Substitutions in a nanobody against a YkgJ family cysteine cluster protein

The target was a YkgJ family cysteine cluster protein: MMETWQCAKQCGACCHLDPQERPDLEDYLSHDELEQYLGMVGNDGWCVNFDQLTRQCQIYDSRPRFCCVKPDTFEQMYQISPSEFNEFAIDCCRQQITGVYGENSPEMKRYNQVIKTTR

The starting nanobody, numbered sequentially along the chain like the target, was: EVQLAESGGGLVEPGGSLRLSCAASGRSISVYAMGWGRQAPGKQRELVATISIRGSTDYVDSVKGRFTISRDNAKNTVYLQMNSLKPEDTAVYYCNAKLLIPPLGPIDSWGQGTQVTVSS

A model of the two together, with the target as the first chain:
Amino acid sequence: MMETWQCAKQCGACCHLDPQERPDLEDYLSHDELEQYLGMVGNDGWCVNFDQLTRQCQIYDSRPRFCCVKPDTFEQMYQISPSEFNEFAIDCCRQQITGVYGENSPEMKRYNQVIKTTR
Amino acid sequence: EVQLAESGGGLVEPGGSLRLSCAASGRSISVYAMGWGRQAPGKQRELVATISIRGSTDYVDSVKGRFTISRDNAKNTVYLQMNSLKPEDTAVYYCNAKLLIPPLGPIDSWGQGTQVTVSS
Repeated sequence: MMETWQCAKQCGACCHLDPQERPDLEDYLSHDELEQYLGMVGNDGWCVNFDQLTRQCQIYDSRPRFCCVKPDTFEQMYQISPSEFNEFAIDCCRQQITGVYGENSPEMKRYNQVIKTTR
Repeated sequence: EVQLAESGGGLVEPGGSLRLSCAASGRSISVYAMGWGRQAPGKQRELVATISIRGSTDYVDSVKGRFTISRDNAKNTVYLQMNSLKPEDTAVYYCNAKLLIPPLGPIDSWGQGTQVTVSS
């Protein structure tokens, strides 16, 4: 019953960057980070570094800070304590998957399985 | 986790005024965008006023000029001043707190609501 946050392979939800769905980005990103974010947004709202056929980020190991789901990043950027990180990150991922793919999507079902099978 | 509790609703005649309060607990609202939504019977809930973490406000056209949202981060409280009330403003009003987490989805929290009824 314990859920541990993990990135599900081939999910891709976090690469749907469309700024129309994210008003007030400037409240959470520095000027330089906002420029970087907007430069990554493709014409269809998806990140230009996201391969939609393979559903993989082409720059995964060198992602900007604002793409990283880690305790340190969440604490620094959003004041989420390390003890709160796991539950909070899972909730954020579920919200994004719901918005991109739908609550009853195969992507949501896969995500829920991934976080239940590891510690 | 932020908890939201609304107050200040009631019955008022057209043209009257009400001031709604939203007391937050559990976490500081300083990093949350705050708002007020309303839901009339048989309709979907709609956000009518928002205030960013920097204090920038936005309103739907139907309330612009009549409603004023404000926040007091020191008291962990958000307000909605409603003037020149109309029967179409009748709804349950809900406080909203949103924390945007790029690149993920935002965390939305809603209160339980307070009833505003505008009728003669």

All structures and outcomes were computed predictions, and none was confirmed by experiment.

The first step changed the binder's S to D at position 30 in CDR1, and P to S at 102 and P to L at 103 in CDR3. S30 had grazed target Q79. P102 had rested against L25 and Y78, and P103 against C14 and C67, with backbone hydrogen bonds to Y78 and R22 respectively. The set amounted to a large downgrade in predicted binding. No reliable pose emerged. Removing both prolines may have loosened the loop, but no single substitution could be blamed.

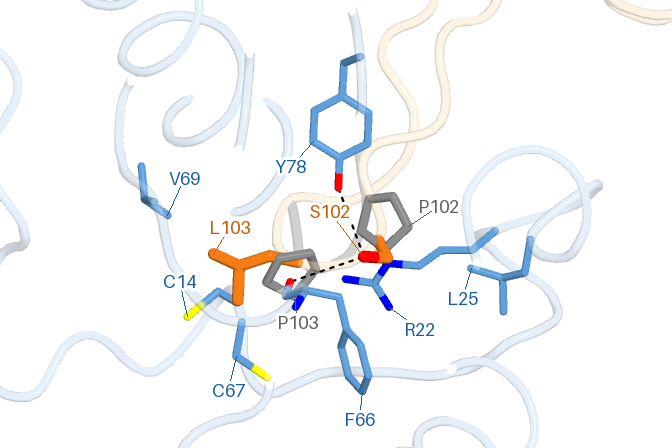
P to L at 103 and P to S at 102 near target C14, R22, L25, C67 and Y78, with old side chains gray, new ones orange and target residues blue. Throughout, dashed lines are the polar contacts of just the one model drawn; a bond that most other predictions lack is treated as absent in the text.

The next step tried S to T at position 52 in CDR2, P to I at 102 and I to L at 107 in CDR3. S52 had brushed target D24 and D27, P102 had met L25 and Y78, and I107 had lain against F88, D91 and C92. Per the model, binding moved neither up nor down from the baseline, which stayed in place. I102 reached further hydrophobic target residues, including L29, Y37 and F66, while L107 lost D91 and binder G105 lost its hydrogen bond to Q96. Gains and losses may have cancelled.

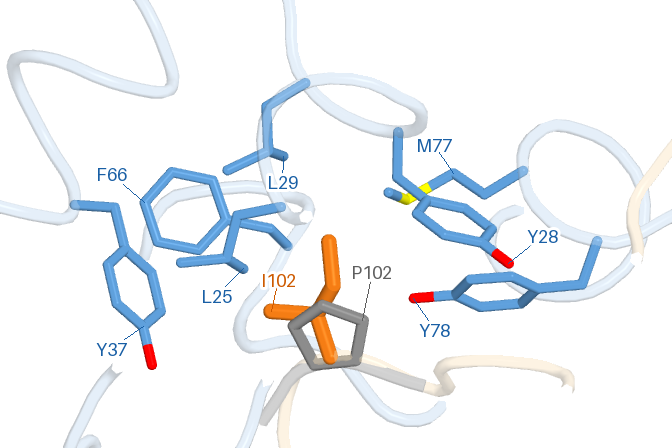
P to I at 102, with target L25, L29, Y37, F66 and Y78.

Then came R to I at position 54 in CDR2 and L to W at 99 in CDR3. R54 had formed a salt bridge with target D27 and a hydrogen bond to the E26 backbone, and L99 had touched Y28 and F88. Set against the baseline, the variant's predicted binding was far inferior. It had no dependable pose. Losing the charge beside an acidic patch and crowding the aromatic residues with tryptophan were both plausible causes.

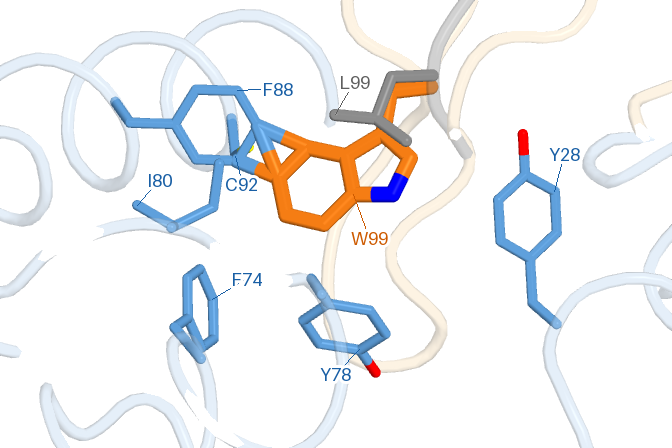
L to W at 99, with target Y28, Y78 and F88.

Another step combined R to Q at position 27 in CDR1 with L to S at 104 in CDR3. R27 had contacted target I80 and formed a salt bridge with E84, while L104 had sat against V69, C92 and C93. Under these substitutions, the modelled interface became weaker, and they were dropped. Q27 touched only F88, and S104 kept C92 and made a backbone hydrogen bond to R22. That probably did not repay the lost charge pair and hydrophobic cover.

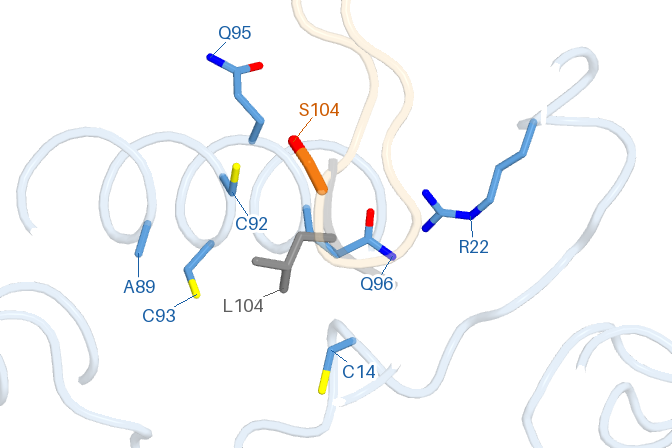
L to S at 104, with target R22, C92 and C93.

Next were S to T at position 28 in CDR1 and P to V at 103. S28 had lacked a steady partner, and P103 had touched target C14 and C67, its backbone bonded to R22. As a result of the pair, predicted affinity increased, and this became the baseline. T28 hydrogen-bonded to Q79, and V103 added L17 and F66 to its contacts. Nearby, binder P102 reached L29 and Y37, and the L104 backbone bonded to Q95. Valine seemed to suit this nonpolar patch, though threonine may have shared the credit.

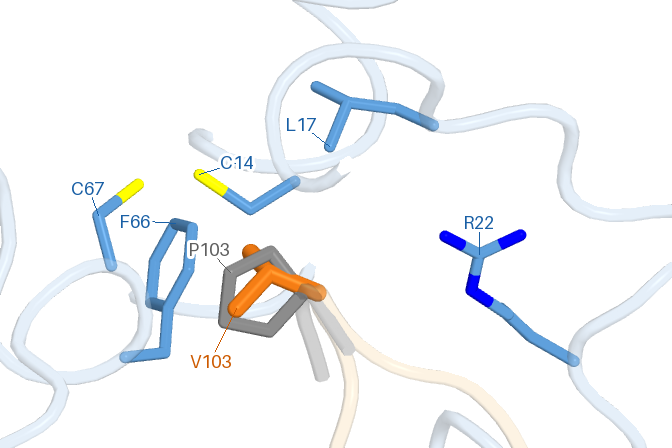
P to V at 103, with target C14, L17, F66 and C67.

The following step made P to L at position 102 and V to Q at 103. P102 had lain among target L25, L29, Y37 and Y78, and V103 among C14, L17, F66 and C67. The computed consequence was that binding worsened, so the baseline stood. Q103 hydrogen-bonded to Y78 and the backbones of R65 and C68, but left C14 and L17. L102 shifted toward Y28, F66 and M77, and binder T28 and V31 lost Q79. The longer side chains may have displaced the binder at a cost the new hydrogen bonds could not cover.

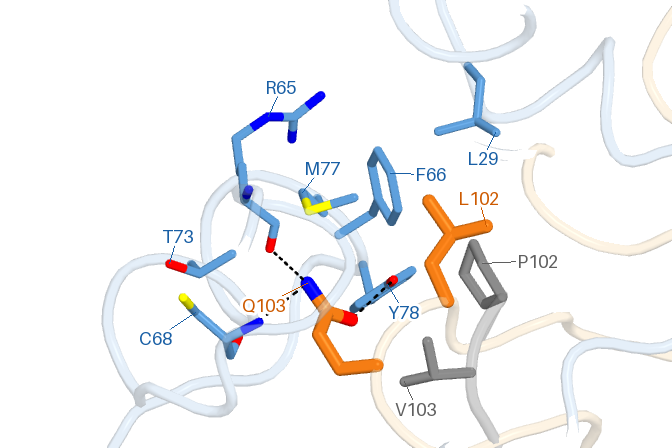
V to Q at 103 and P to L at 102, with target L29, R65, F66, C68 and Y78.

After that came R to N at position 54 and P to W at 102. R54 had paired with target D27, and P102 had occupied the pocket lined by L25, L29, Y37 and Y78. This was a steep downgrade for modelled binding and was set aside. The complex could not be placed with confidence. Asparagine cannot form a salt bridge, and tryptophan may have been too big for the pocket.

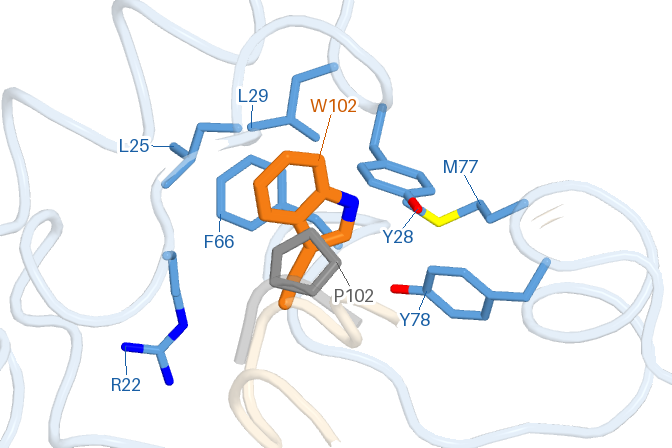
P to W at 102, with target L25, L29, F66 and Y78.

One step joined R to N at position 27 with I to R at 101 and G to D at 105, both in CDR3. R27 had met target I80, F88 and E84, I101 had nestled among F74, Y78 and F88, and G105 had skimmed R22, Q95 and Q96. Per the model, binding moved sharply downward, leaving the baseline unchanged. No trustworthy pose was found. Burying a charge among aromatic rings was a likely cost, though the other substitutions could have contributed.

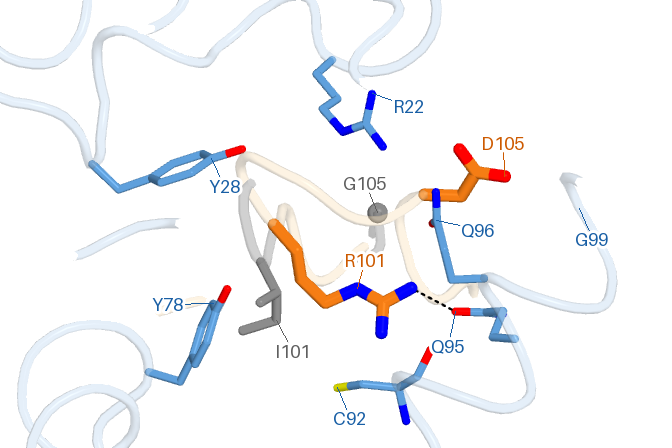
I to R at 101 and G to D at 105, with target R22, Y78, Q95 and Q96.

Next came K to T at position 98, G to Y at 105 and I to Y at 107, all in CDR3. K98 had lightly touched target P23 and Y28, G105 had skimmed R22, Q95 and Q96, and I107 had rested on C92. Against the baseline, predicted binding proved inferior, and the variant was not kept. Y105 lay along Q95, Q96 and G99, Y107 spread over F88, D91 and C92, and T98 only grazed Y28. Binder L104 lost its backbone bond to Q95, so the added bulk may have disturbed the loop despite broadening contact.

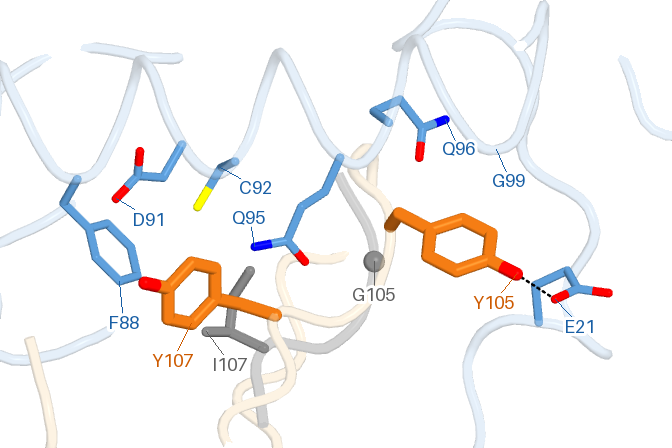
G to Y at 105 and I to Y at 107, with target F88, D91, C92, Q95 and Q96.

A further step made L to R at position 100 in CDR3 and G to R at 105. L100 had fitted against target R22, L25 and Y28, whereas G105 had only slight contacts around Q95. Under these substitutions, the computed interface became much weaker, and the baseline remained. R105 formed a salt bridge with E21, but R100 left R22 and L25, touching only P23 and Y28. Binder V31 and L99 also lost their links to Y28. An exposed salt bridge was probably poor compensation for disrupted hydrophobic packing.

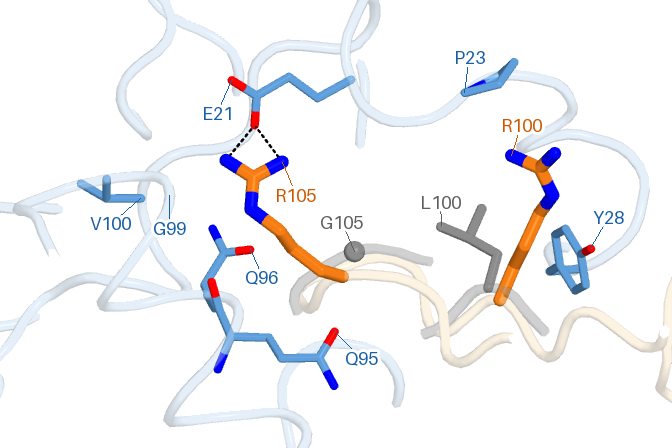
L to R at 100 and G to R at 105, with target E21, P23, Y28, Q95 and Q96.

Then S to T at position 52 was paired with P to V at 102. S52 had grazed target D27, and P102 had contacted L25, L29, Y37 and Y78. With these substitutions, predicted affinity increased, giving a new baseline. V102 kept those partners and added F66 and a backbone hydrogen bond to Y78, and binder L100 gained a backbone bond to Y28. T52 remained marginal, which pointed to a compact branched side chain filling the pocket as the likelier cause, without isolating it.

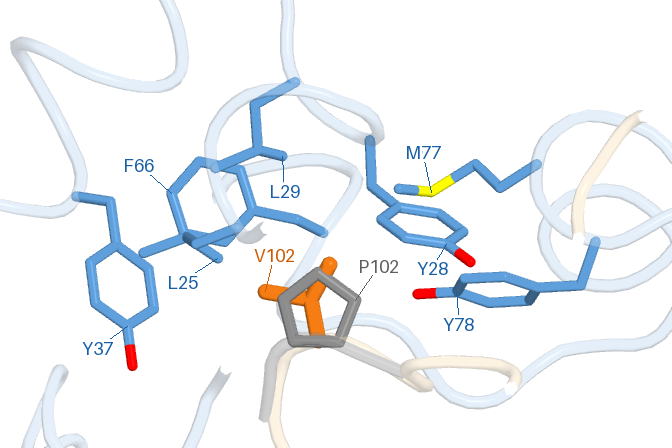
P to V at 102, with target L25, L29, Y37, F66 and Y78.

The next step made I to V at position 53 in CDR2, K to E at 98 and I to V at 107. I53 had leaned on target Y28, K98 had brushed P23 and Y28, and I107 had touched C92. The modelled consequence was that binding improved, and all were carried forward. V53 met both D27 and Y28, while E98 and V107 made only faint contact. Binder R27 picked up F88, and the backbone of framework E1 bonded to E84. These small shifts did not clearly explain the gain.

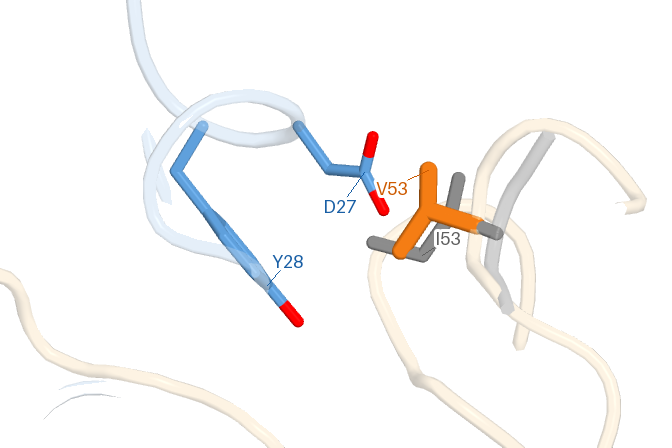
I to V at 53, with target D27 and Y28.

Then came Y to R at position 32 in CDR1, R to Y at 54 and L to Y at 99. Y32 had grazed target Y28, R54 had held E26 and D27, and L99 had lain against Y28 and Y78. Together they were a major downgrade in predicted binding and were discarded. R32 formed a salt bridge with D24, but Y54 scarcely reached D27 and Y99 shifted to F88. Binder R27 lost its salt bridge to E84, and T28 its bond to Q79. The new charge pair apparently could not offset this wider rearrangement.

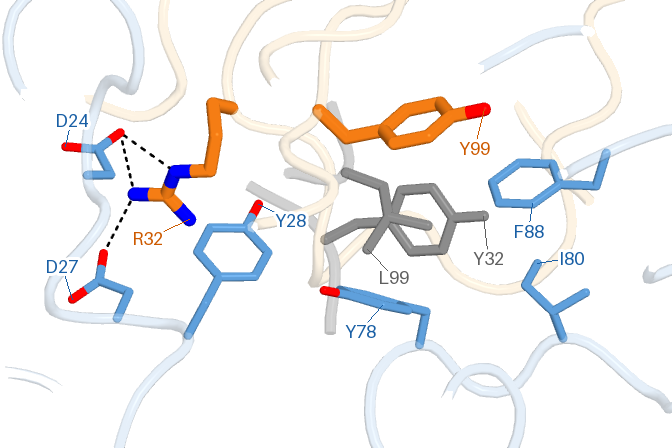
L to Y at 99 and Y to R at 32, with target D24, Y28, Y78 and F88.

Another step combined R to Y at position 54 with E to G at 98. R54 had bonded to target D27 and the E26 backbone, while E98 had only brushed P23 and Y28. Per the model, binding moved downward, so the baseline was retained. Y54 rested against D27 without either polar bond, and G98 grazed Y28. With little else altered, losing arginine was the likelier cause, though glycine may also have loosened CDR3.

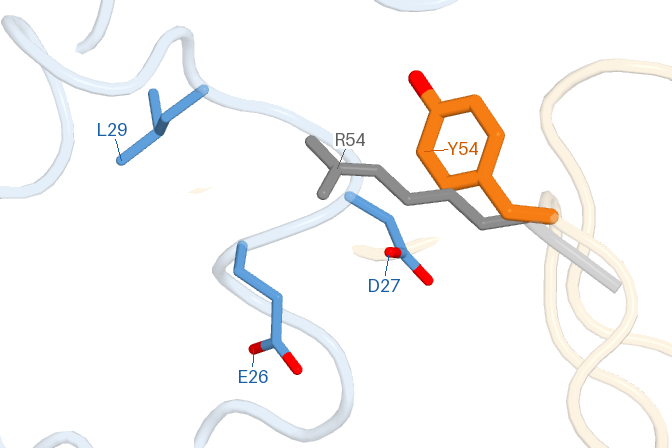
R to Y at 54, with target E26, D27 and L29.

R to Y at position 54 was also tried with V to F at 102. R54 had held target E26 and D27, and V102 had filled the space among L25, L29, Y37, F66 and Y78. Compared with the baseline, which stayed, the variant's computed binding was far inferior. Y54 again lacked the polar bonds. F102 traded Y37 for Y28 and M77, while binder V31 and L99 lost Y28, and L104 lost C14. The deeper fall than in the previous step suggested that the ring overfilled the pocket.

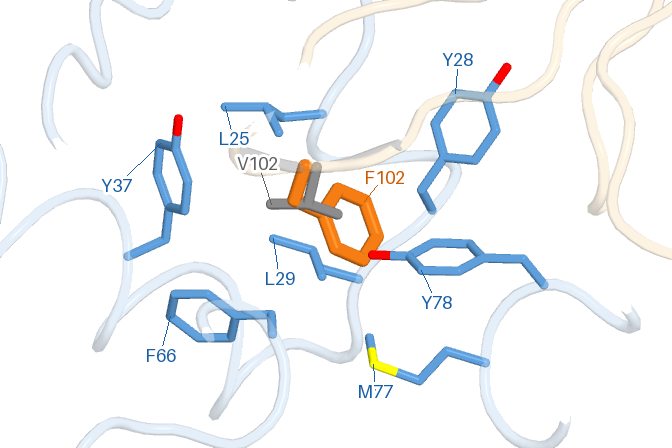
V to F at 102, with target Y28, Y37, F66, M77 and Y78.

Next were V to P at position 53 and G to A at 105. V53 had touched target D27 and Y28, and G105 had skimmed Q95 and Q96. Under this pair, the predicted interface became much weaker, and neither was kept. P53 lost D27. A105 pressed against Q95 and Q96 and bonded to Q96 through its backbone, but binder L104 and P106 lost their backbone bonds to Q95. Even a methyl group may have shifted this turn, or proline may have distorted CDR2.

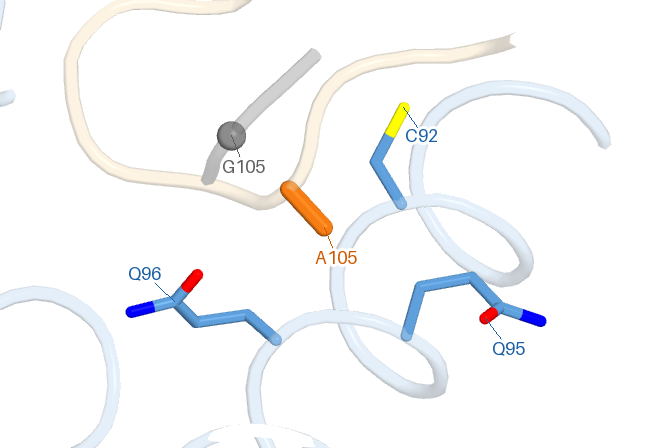
G to A at 105, with target C92, Q95 and Q96.

A further step made Y to I at position 32, R to L at 54 and E to V at 98. Y32 and E98 had been in slight contact with target Y28, and R54 had bonded to E26 and D27. As a result, predicted affinity decreased greatly, and the baseline stood. No credible pose remained to inspect. The loss fitted the other variants lacking R54, although that residue was never replaced alone.

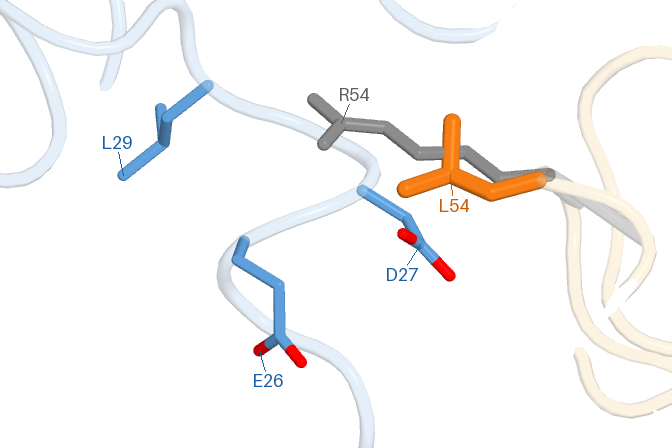
R to L at 54, laid onto the earlier design's pose, with target E26, D27 and L29.

The best design carried S to T at positions 28 and 52, I to V at 53 and 107, K to E at 98, and P to V at 102 and 103. It had a confidently modelled interface and was predicted to bind far better than the start.

Its sequence was: EVQLAESGGGLVEPGGSLRLSCAASGRTISVYAMGWGRQAPGKQRELVATITVRGSTDYVDSVKGRFTISRDNAKNTVYLQMNSLKPEDTAVYYCNAELLIVVLGPVDSWGQGTQVTVSS

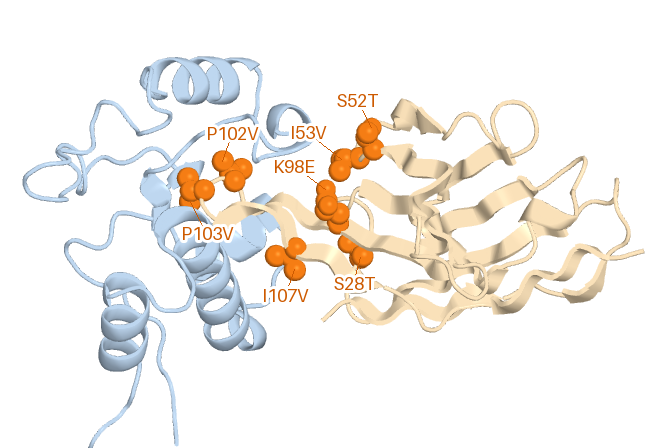
The whole final complex, with the target pale blue, the binder pale orange and side chains that differ from the start as orange spheres.

The predictions favored a hydrophobic run from binder position 99 to 104. L99 and L100 lay against target Y28, I101 among F74, Y78 and F88, and L104 against C14, C92 and C93. Compact valines suited position 102, in the pocket of L25, L29, Y37, F66 and Y78, and position 103, beside C14, F66 and C67. Isoleucine at 102 appeared tolerable, while variants with aromatic rings there fared much worse.

Around that core, the predictions favored arginines at binder 54 and 27, paired with target D27 and E84, small hydroxyl side chains at 28 and 30 for Q79, and valine at 31, whose backbone bonded to Y28. They also favored glycine at 105, between residues whose backbones bonded to Q95. They argued against polar or charged residues in the hydrophobic run, extra bulk at 99, 102 or 105, and giving up either arginine, even when new contacts appeared elsewhere. Because substitutions always came in groups, these preferences remained inferences from patterns across steps.